# Shaping a minibinder for a Deinococcus acetyltransferase

The starting design is a 67-residue minibinder with three helices and a short tail, set against a GCN5-related N-acetyltransferase from Deinococcus.

Target: MRDALETPRLLLLPLSRELLMQTLGAGTFRAQGATFGEGWAGEAEVIFPLHLLNLGEEDAVRGSFAVVERASGQATGLLGTKHAPEQGRVEIGYGLTEAGRGQGYATEAVGALLEHLRGWPDVQTVLAETLPDNRPSIRVLEKNSFTLTGRRTDSADGELLCWARPLSQQL

Starting design: MRRRRRGLEGMTPAELFEEIKELVKEARNTPDSDTELRAEIEDEIIELLKEYENKVRFEESYYEIFR

Co-folded model of the target and the binder:
Amino acid sequence: MRDALETPRLLLLPLSRELLMQTLGAGTFRAQGATFGEGWAGEAEVIFPLHLLNLGEEDAVRGSFAVVERASGQATGLLGTKHAPEQGRVEIGYGLTEAGRGQGYATEAVGALLEHLRGWPDVQTVLAETLPDNRPSIRVLEKNSFTLTGRRTDSADGELLCWARPLSQQL
Amino acid sequence: MRRRRRGLEGMTPAELFEEIKELVKEARNTPDSDTELRAEIEDEIIELLKEYENKVRFEESYYEIFR
Repeated sequence: MRDALETPRLLLLPLSRELLMQTLGAGTFRAQGATFGEGWAGEAEVIFPLHLLNLGEEDAVRGSFAVVERASGQATGLLGTKHAPEQGRVEIGYGLTEAGRGQGYATEAVGALLEHLRGWPDVQTVLAETLPDNRPSIRVLEKNSFTLTGRRTDSADGELLCWARPLSQQL
Repeated sequence: MRRRRRGLEGMTPAELFEEIKELVKEARNTPDSDTELRAEIEDEIIELLKEYENKVRFEESYYEIFR
């Protein structure tokens, strides 16, 4: 099993085969020392079948983590890499449940993910995209030293802001 | 032997997703001692996962919704 990441207020648990199976097959459950309620992964649950199919012999999805609040032991979100690294770059995404928002947890979790990615030999830069009006996500990225590198138009989402964070920089 | 849902090609991604969840729930509820039944359920899950992948491209992942 891949190791958990730790922050002062959070535990980032690898998105394991067990988490994938129990989320798909149960409402509320306990796993890896935490409690997972309905909707803990939000809309990302619909991608879990693809994670199961692509997991191979690994026990957990590389670069993906359940966000657990230490004080309550409750899972409150998911974050991780969106694709395998390409040309030294990897894009990340994250989302918290309503109960987990507004407390600086996303900033804290993204910081831990960035430090984890420094250990990946094939990643030099981390990328992210935001909608222009998603101010909370923009602030999370800015607080983690991402810089705006451009904009692009997506057929489904319209204009997106593009962000990058070189891993040679310290937080 | 469990009966397969008919016409996998005709199922929507949402229908496949719900069927996958039902099978995972059934697997969780099947005793380890029922090795033949567990193997049959696991094989059916894999078949549905492959069909789900055929209908849902990875670029439509919900990580893009976190934008």

Its first two helices cover a largely hydrophobic patch around target Leu24, Pro49 and Leu53, while the third helix and tail reach toward target Lys82 and Tyr94. All structures and outcomes here are computed predictions, untested in the laboratory.

Each round alters the parent sequence, the best design so far. Residues belong to the binder unless marked as the target's.

## Round 1

Q: Phe17 rests on target Leu24, Glu45, Val46 and Pro49, Ser61 grazes target Ile47, and Phe66 lies against target Tyr94. How does F17Y+S61D+F66L affect predicted recognition?

A: It suffers badly, and no reliable pose emerges. Added polarity beside hydrophobic surface may contribute.

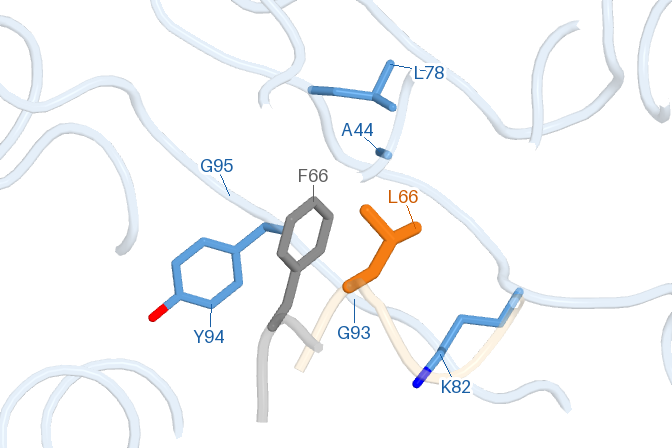
F66L near target Gly93, Tyr94 and Gly95, with the old side chain gray, the new one orange and target residues blue. In every panel, a dashed line is a polar contact in that particular model; a bond that most other predictions lack is treated as absent in the text.

## Round 2

Q: Ile20, Lys21 and Tyr62 touch target Pro49, Leu24 and Ala44, respectively. Does I20D+K21Y+Y62H leave predicted binding unchanged?

A: No, it falls sharply, leaving the placement uncertain. Burying aspartate against proline could be costly.

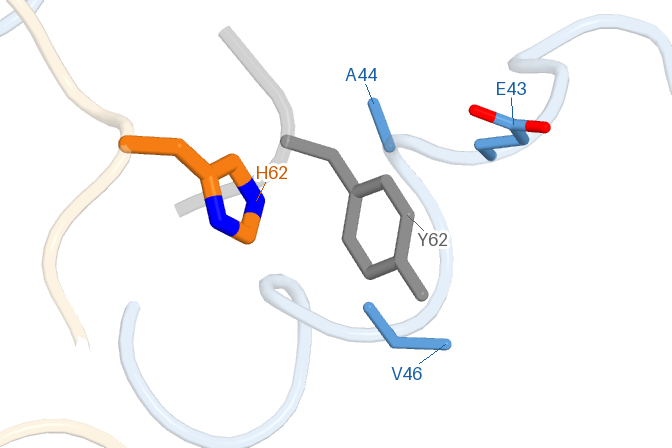
Y62H, overlaid on the parent's pose, near target Glu43, Ala44 and Val46.

## Round 3

Q: Glu53 lies across target Leu50 and Leu53, Tyr62 meets target Ala44, and Ile65 meets target Glu43. How does predicted binding shift with E53I+Y62W+I65D?

A: Steeply downward, with no convincing pose. Asp65 might repel target Glu43.

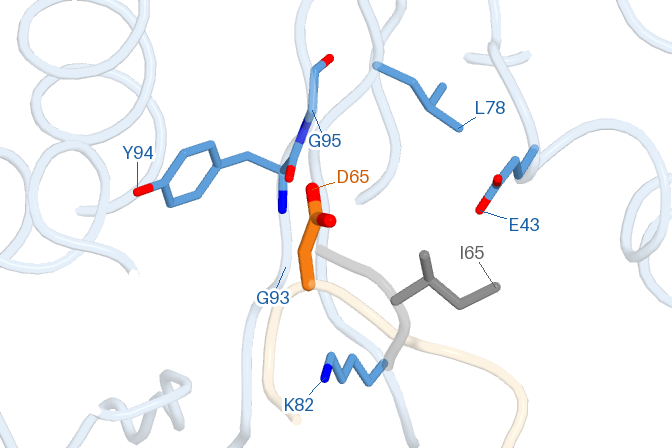
I65D, overlaid on the parent's pose, near target Glu43, Lys82 and Tyr94.

## Round 4

Q: Val24 sits on target Met21, Leu24 and Gly25, while Phe58 and Ser61 skim target Ile47. Is V24I+F58M+S61A a predicted improvement?

A: Yes, and it becomes the parent sequence. Ile24 keeps target Met21 and Leu24, Met58 settles on target Leu50 and His51, and Ala61 stays peripheral. Flexible methionine may fit better than a rigid ring, though no substitution is tested alone.

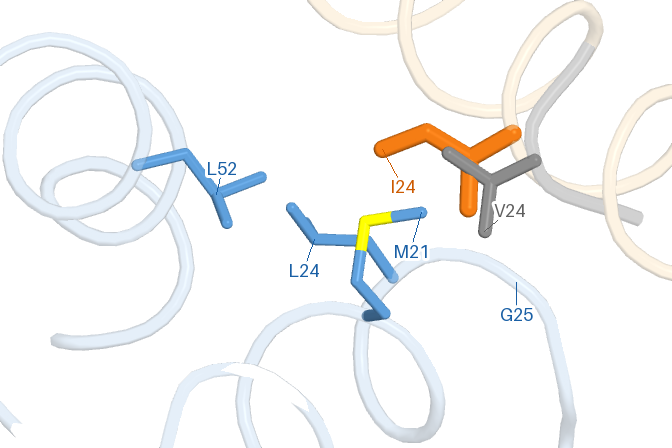
V24I beside target Met21, Leu24 and Gly25.

## Round 5

Q: Tyr62 now leans on target Ile47 and Lys82. What does Y62L do to predicted recognition?

A: Essentially nothing, so the parent stays. Leucine keeps both contacts, suggesting that nonpolar bulk suffices here.

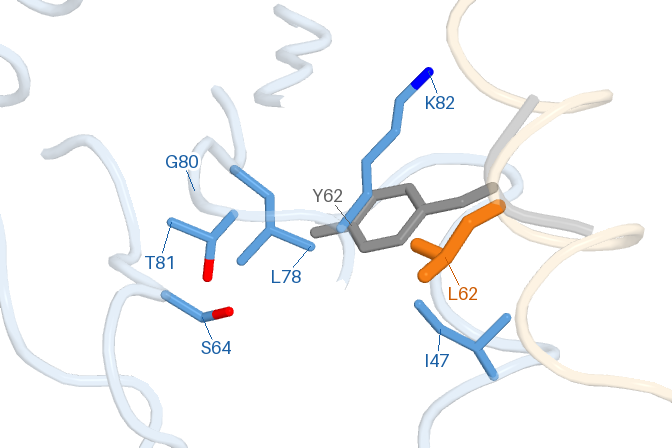
Y62L beside target Ile47 and Lys82.

## Round 6

Q: Lys50 touches target Leu53, Met58 covers target Leu50 and His51, and Arg67 forms a salt bridge with target Asp157. Is predicted binding unchanged by K50R+M58A+R67H?

A: No, it goes down, and the binder shifts. Arg50 keeps its contact, but Ala58 loses its partners and His67 lacks the salt bridge. Either loss could matter.

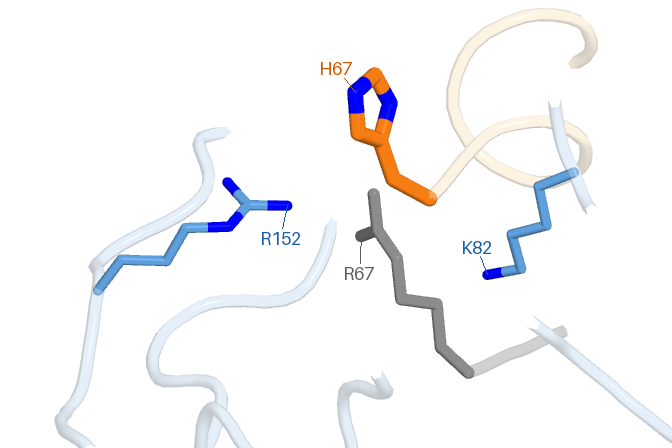
R67H near target Lys82 and Arg152, with the parent overlaid on the new pose.

## Round 7

Q: Phe17 spans target Leu24, Glu45, Val46 and Pro49, Leu49 meets target Pro49 and Leu53, and Glu64 has no regular partner. Which way does F17H+L49I+E64Y move predicted binding?

A: Downward. His17 hydrogen-bonds to the backbone of target Glu45 but gives up target Leu24 and Val46. Ile49 keeps its contacts and Tyr64 makes only glancing ones, so lost hydrophobic coverage may contribute.

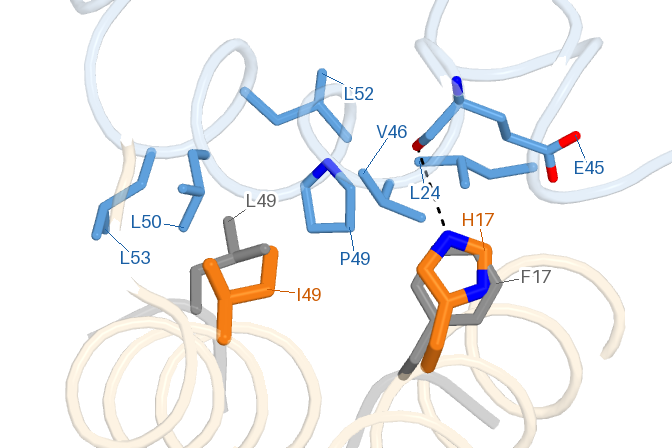
F17H+L49I among target Leu24, Glu45, Pro49 and Leu53.

## Round 8

Q: Phe17 and Ile24 flank target Leu24, and Phe66 covers target Gly93 and Tyr94. Does F17L+I24W+F66H improve predicted binding?

A: No, it is a large regression, without a dependable pose. Tryptophan may be too bulky where the helices meet.

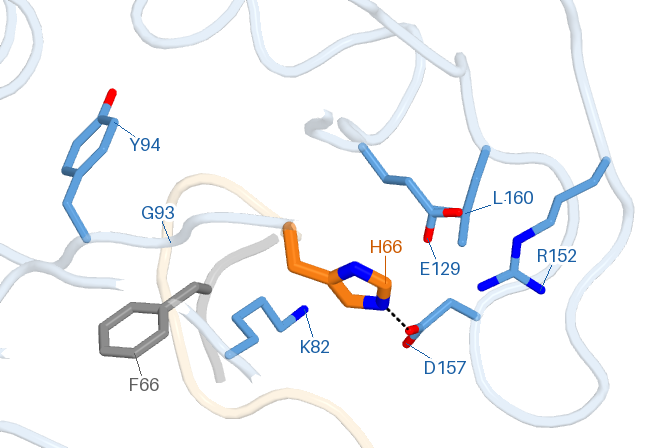
F66H near target Lys82, Gly93 and Tyr94.

## Round 9

Q: Thr35 is off the interface, Tyr63 brushes target Lys82 and Asp157, and Phe66 covers target Gly93 and Tyr94. How does predicted recognition respond to T35V+Y63F+F66K?

A: It suffers. Val35 remains unengaged, and Phe63 takes over target Gly93 and Tyr94. Lys66 pairs with target Asp157 but approaches target Lys82 and Arg152, whose positive charges may offset that gain.

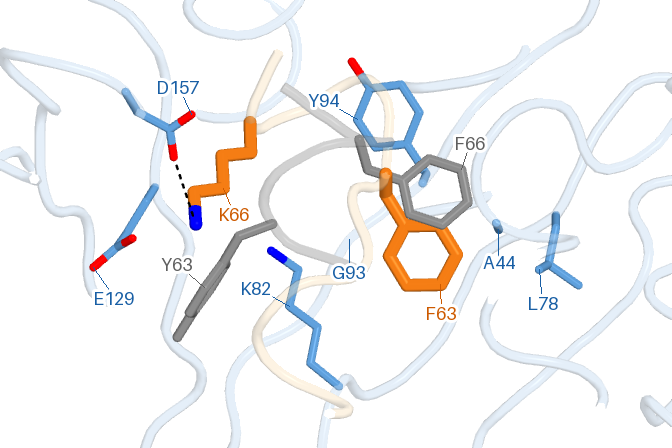
Y63F+F66K near target Lys82, Tyr94 and Asp157, with the parent overlaid on the new pose.

## Round 10

Q: Arg28 lies against target Gly25. Does R28L leave predicted binding as it is?

A: No, it goes up, and this variant becomes the parent. Leu28 touches the same glycine, so the contacts alone offer no explanation. A nonpolar side chain plausibly suits this uncharged spot better.

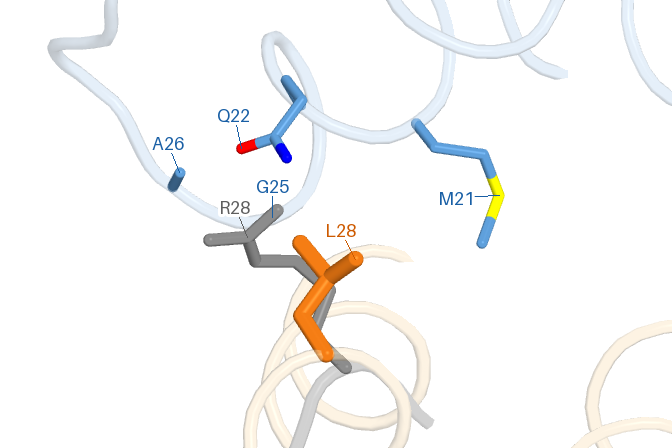
R28L beside target Gln22 and Gly25.

## Round 11

Q: Tyr52 hydrogen-bonds to the backbone of target Val46 and covers target Pro49 and Leu50. Tyr63 grazes target Ile47 and Lys82, and Phe66 meets target Tyr94. How does Y52R+Y63G+F66L shift predicted binding?

A: Far downward, and the pose is unresolved. Arginine may replace Tyr52's packing and hydrogen bond poorly, while glycine could loosen the third helix.

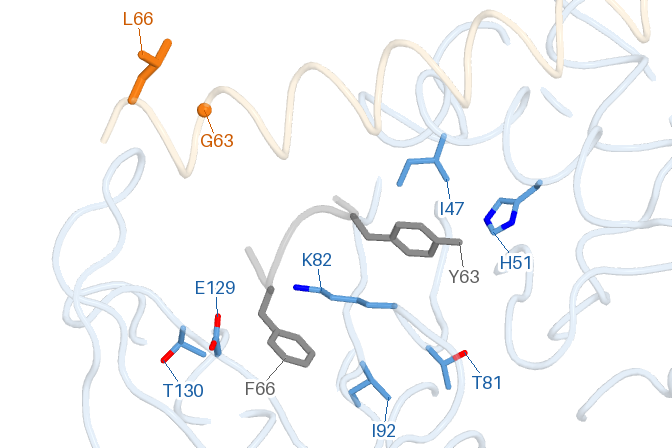
Y63G+F66L, overlaid on the parent's pose, near target Ile47, Lys82 and Ile92.

## Round 12

Q: Met58 touches target Leu50, Glu64 is free, and Ile65 skims target Lys82 and Glu129. Is M58Y+E64K+I65V predicted to bind better?

A: Neither better nor worse, so the parent stays. Tyr58 keeps target Leu50 and hydrogen-bonds to target His51, while Lys64 and Val65 lie by target Glu43. Position 58 apparently accepts a ring too.

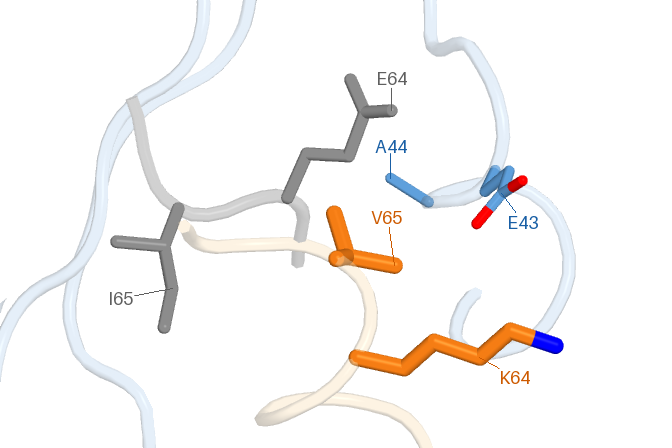
E64K+I65V near target Glu43 and Ala44, with the parent overlaid on the new pose.

## Round 13

Q: Phe17 sits between target Leu24 and Pro49, Ile20 brushes that proline, and Glu64 is free. What happens to predicted recognition with F17R+I20M+E64V?

A: It deteriorates greatly, with no trustworthy pose. Arginine's charge probably suits this mostly nonpolar site poorly.

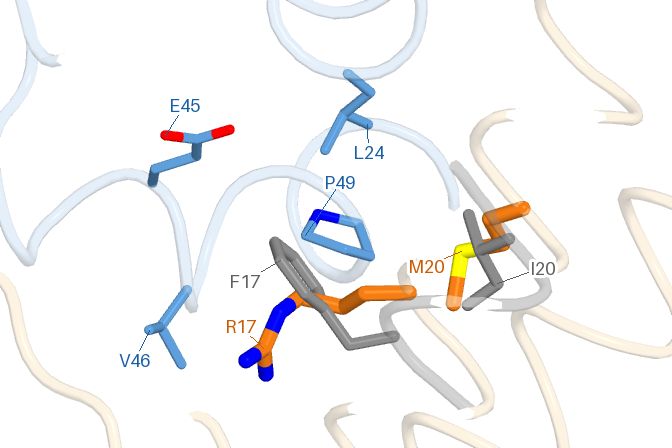
F17R+I20M near target Leu24, Glu45, Val46 and Pro49.

## Round 14

Q: Leu49 nestles against target Pro49, Leu52 and Leu53, Ile65 skims target Lys82 and Glu129, and Phe66 meets target Tyr94. Does predicted binding hold steady with L49W+I65R+F66L?

A: No, it plunges, and the binder finds no clear placement. Tryptophan may overcrowd the patch. Every F66L variant fares this poorly, but always alongside other substitutions.

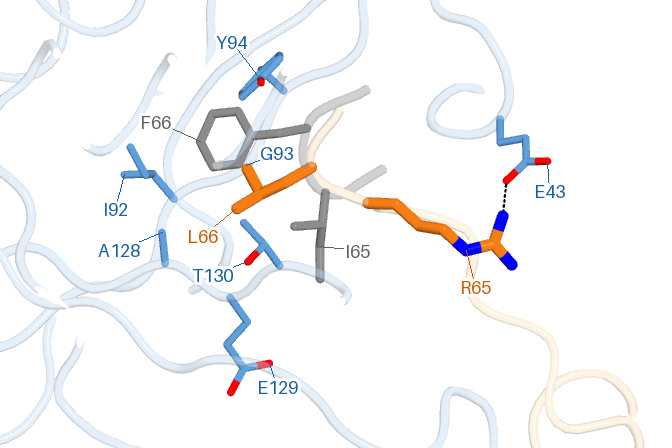
I65R+F66L near target Ile92, Tyr94 and Glu129.

## Round 15

Q: Lys21 rests on target Leu24, Leu49 on target Pro49, Leu52 and Leu53, and Glu64 is free. Where does K21A+L49A+E64L take predicted binding?

A: Downward. Ala21 only grazes the surface, and Ala49 retains just target Leu53. Leu64 reaches target Asp157, which apparently cannot offset the thinner packing.

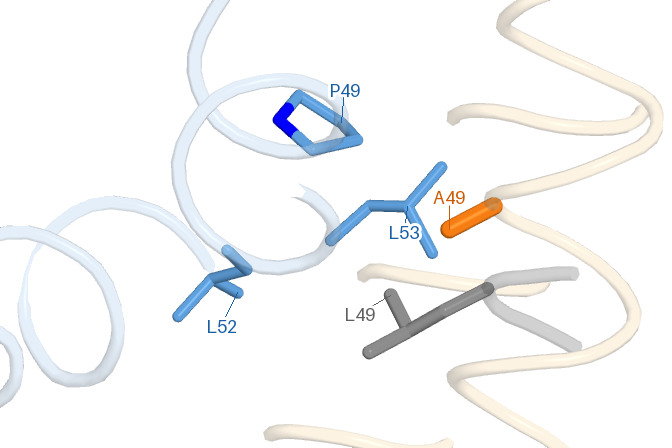
L49A beside target Pro49, Leu52 and Leu53.

## Round 16

Q: Tyr63 lightly touches target Ile47 and Lys82. Does Y63L represent a predicted improvement?

A: No, it is about even, and the parent stays. Leu63 has no lasting contact, suggesting that the tyrosine contributes little.

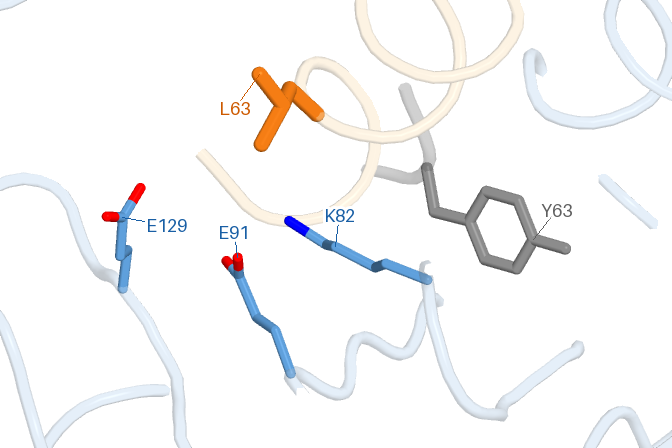
Y63L near target Lys82 and Glu129, with the parent overlaid on the new pose.

## Round 17

Q: Phe17 spans target Leu24, Glu45, Val46 and Pro49, Phe66 meets target Tyr94, and Arg67 brushes target Asn134 and Ser137. How does F17L+F66R+R67M affect predicted recognition?

A: It looks essentially the same, so the parent stays. Leu17 keeps only target Pro49, Arg66 forms a backbone hydrogen bond with target Ser137, and Met67 covers target Tyr94, Leu96 and Pro136. The rearranged tail may compensate, so neither phenylalanine seems indispensable.

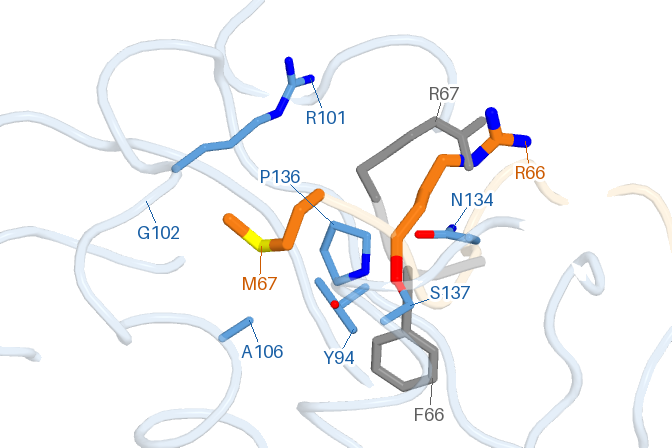
F66R+R67M near target Tyr94, Pro136 and Ser137.

## Round 18

Q: Glu18, Leu23 and Ala27 make no regular contact with the target. Does E18R+L23A+A27L leave predicted binding unchanged?

A: No, it goes up, and the substitutions are kept. Leu27 just reaches target Met21, while Arg18 and Ala23 stay off the interface. These contacts explain little, though the first helix may sit more favorably.

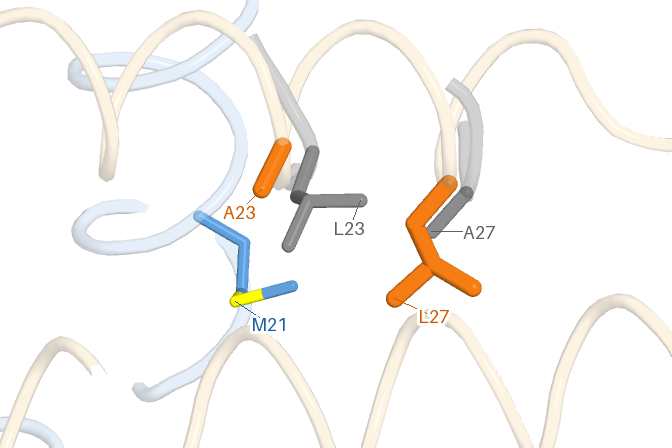
L23A+A27L near target Met21.

## What this target wants

The best design comes from round 18 and is predicted to bind far better than the start. It carries E18R+L23A+V24I+A27L+R28L+F58M+S61A.

Final design: MRRRRRGLEGMTPAELFREIKEAIKELLNTPDSDTELRAEIEDEIIELLKEYENKVRMEEAYYEIFR

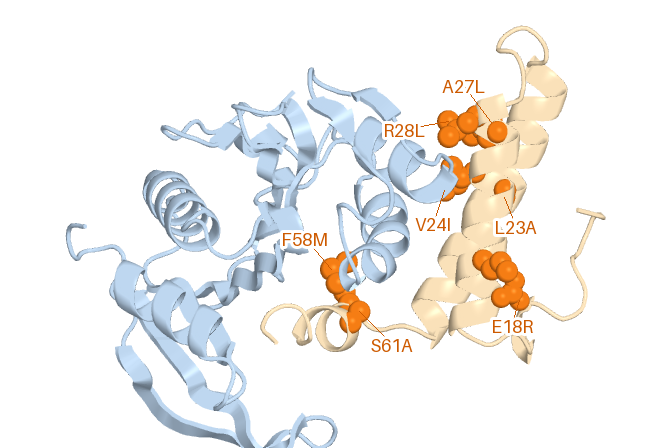
The final complex, with the target pale blue, the binder pale orange and the changed side chains as orange spheres.

The predictions favor nonpolar coverage of the target's helices. Phe17, Ile20, Ile24 and Leu28 follow target Pro49, Leu24, Met21 and Gly25, with leucine preferred over arginine at 28. Leu49, Tyr52 and Met58 cover target Pro49, Leu50, His51 and Leu53. Two polar links complete this face: Tyr52 to the backbone of target Val46, and Lys21 to target Glu45.

The far end is more permissive. Positions 62 and 63 accept leucine, and the tail can rearrange, although designs that hold up keep a hydrophobic residue, such as Phe66 or Met67, against target Tyr94.

The predictions disfavor charge at 17, 20 or 52, tryptophan at 24 or 49, alanine at 49 or 58, and leucine at 66. These warnings all come from combined substitutions, so each is tentative.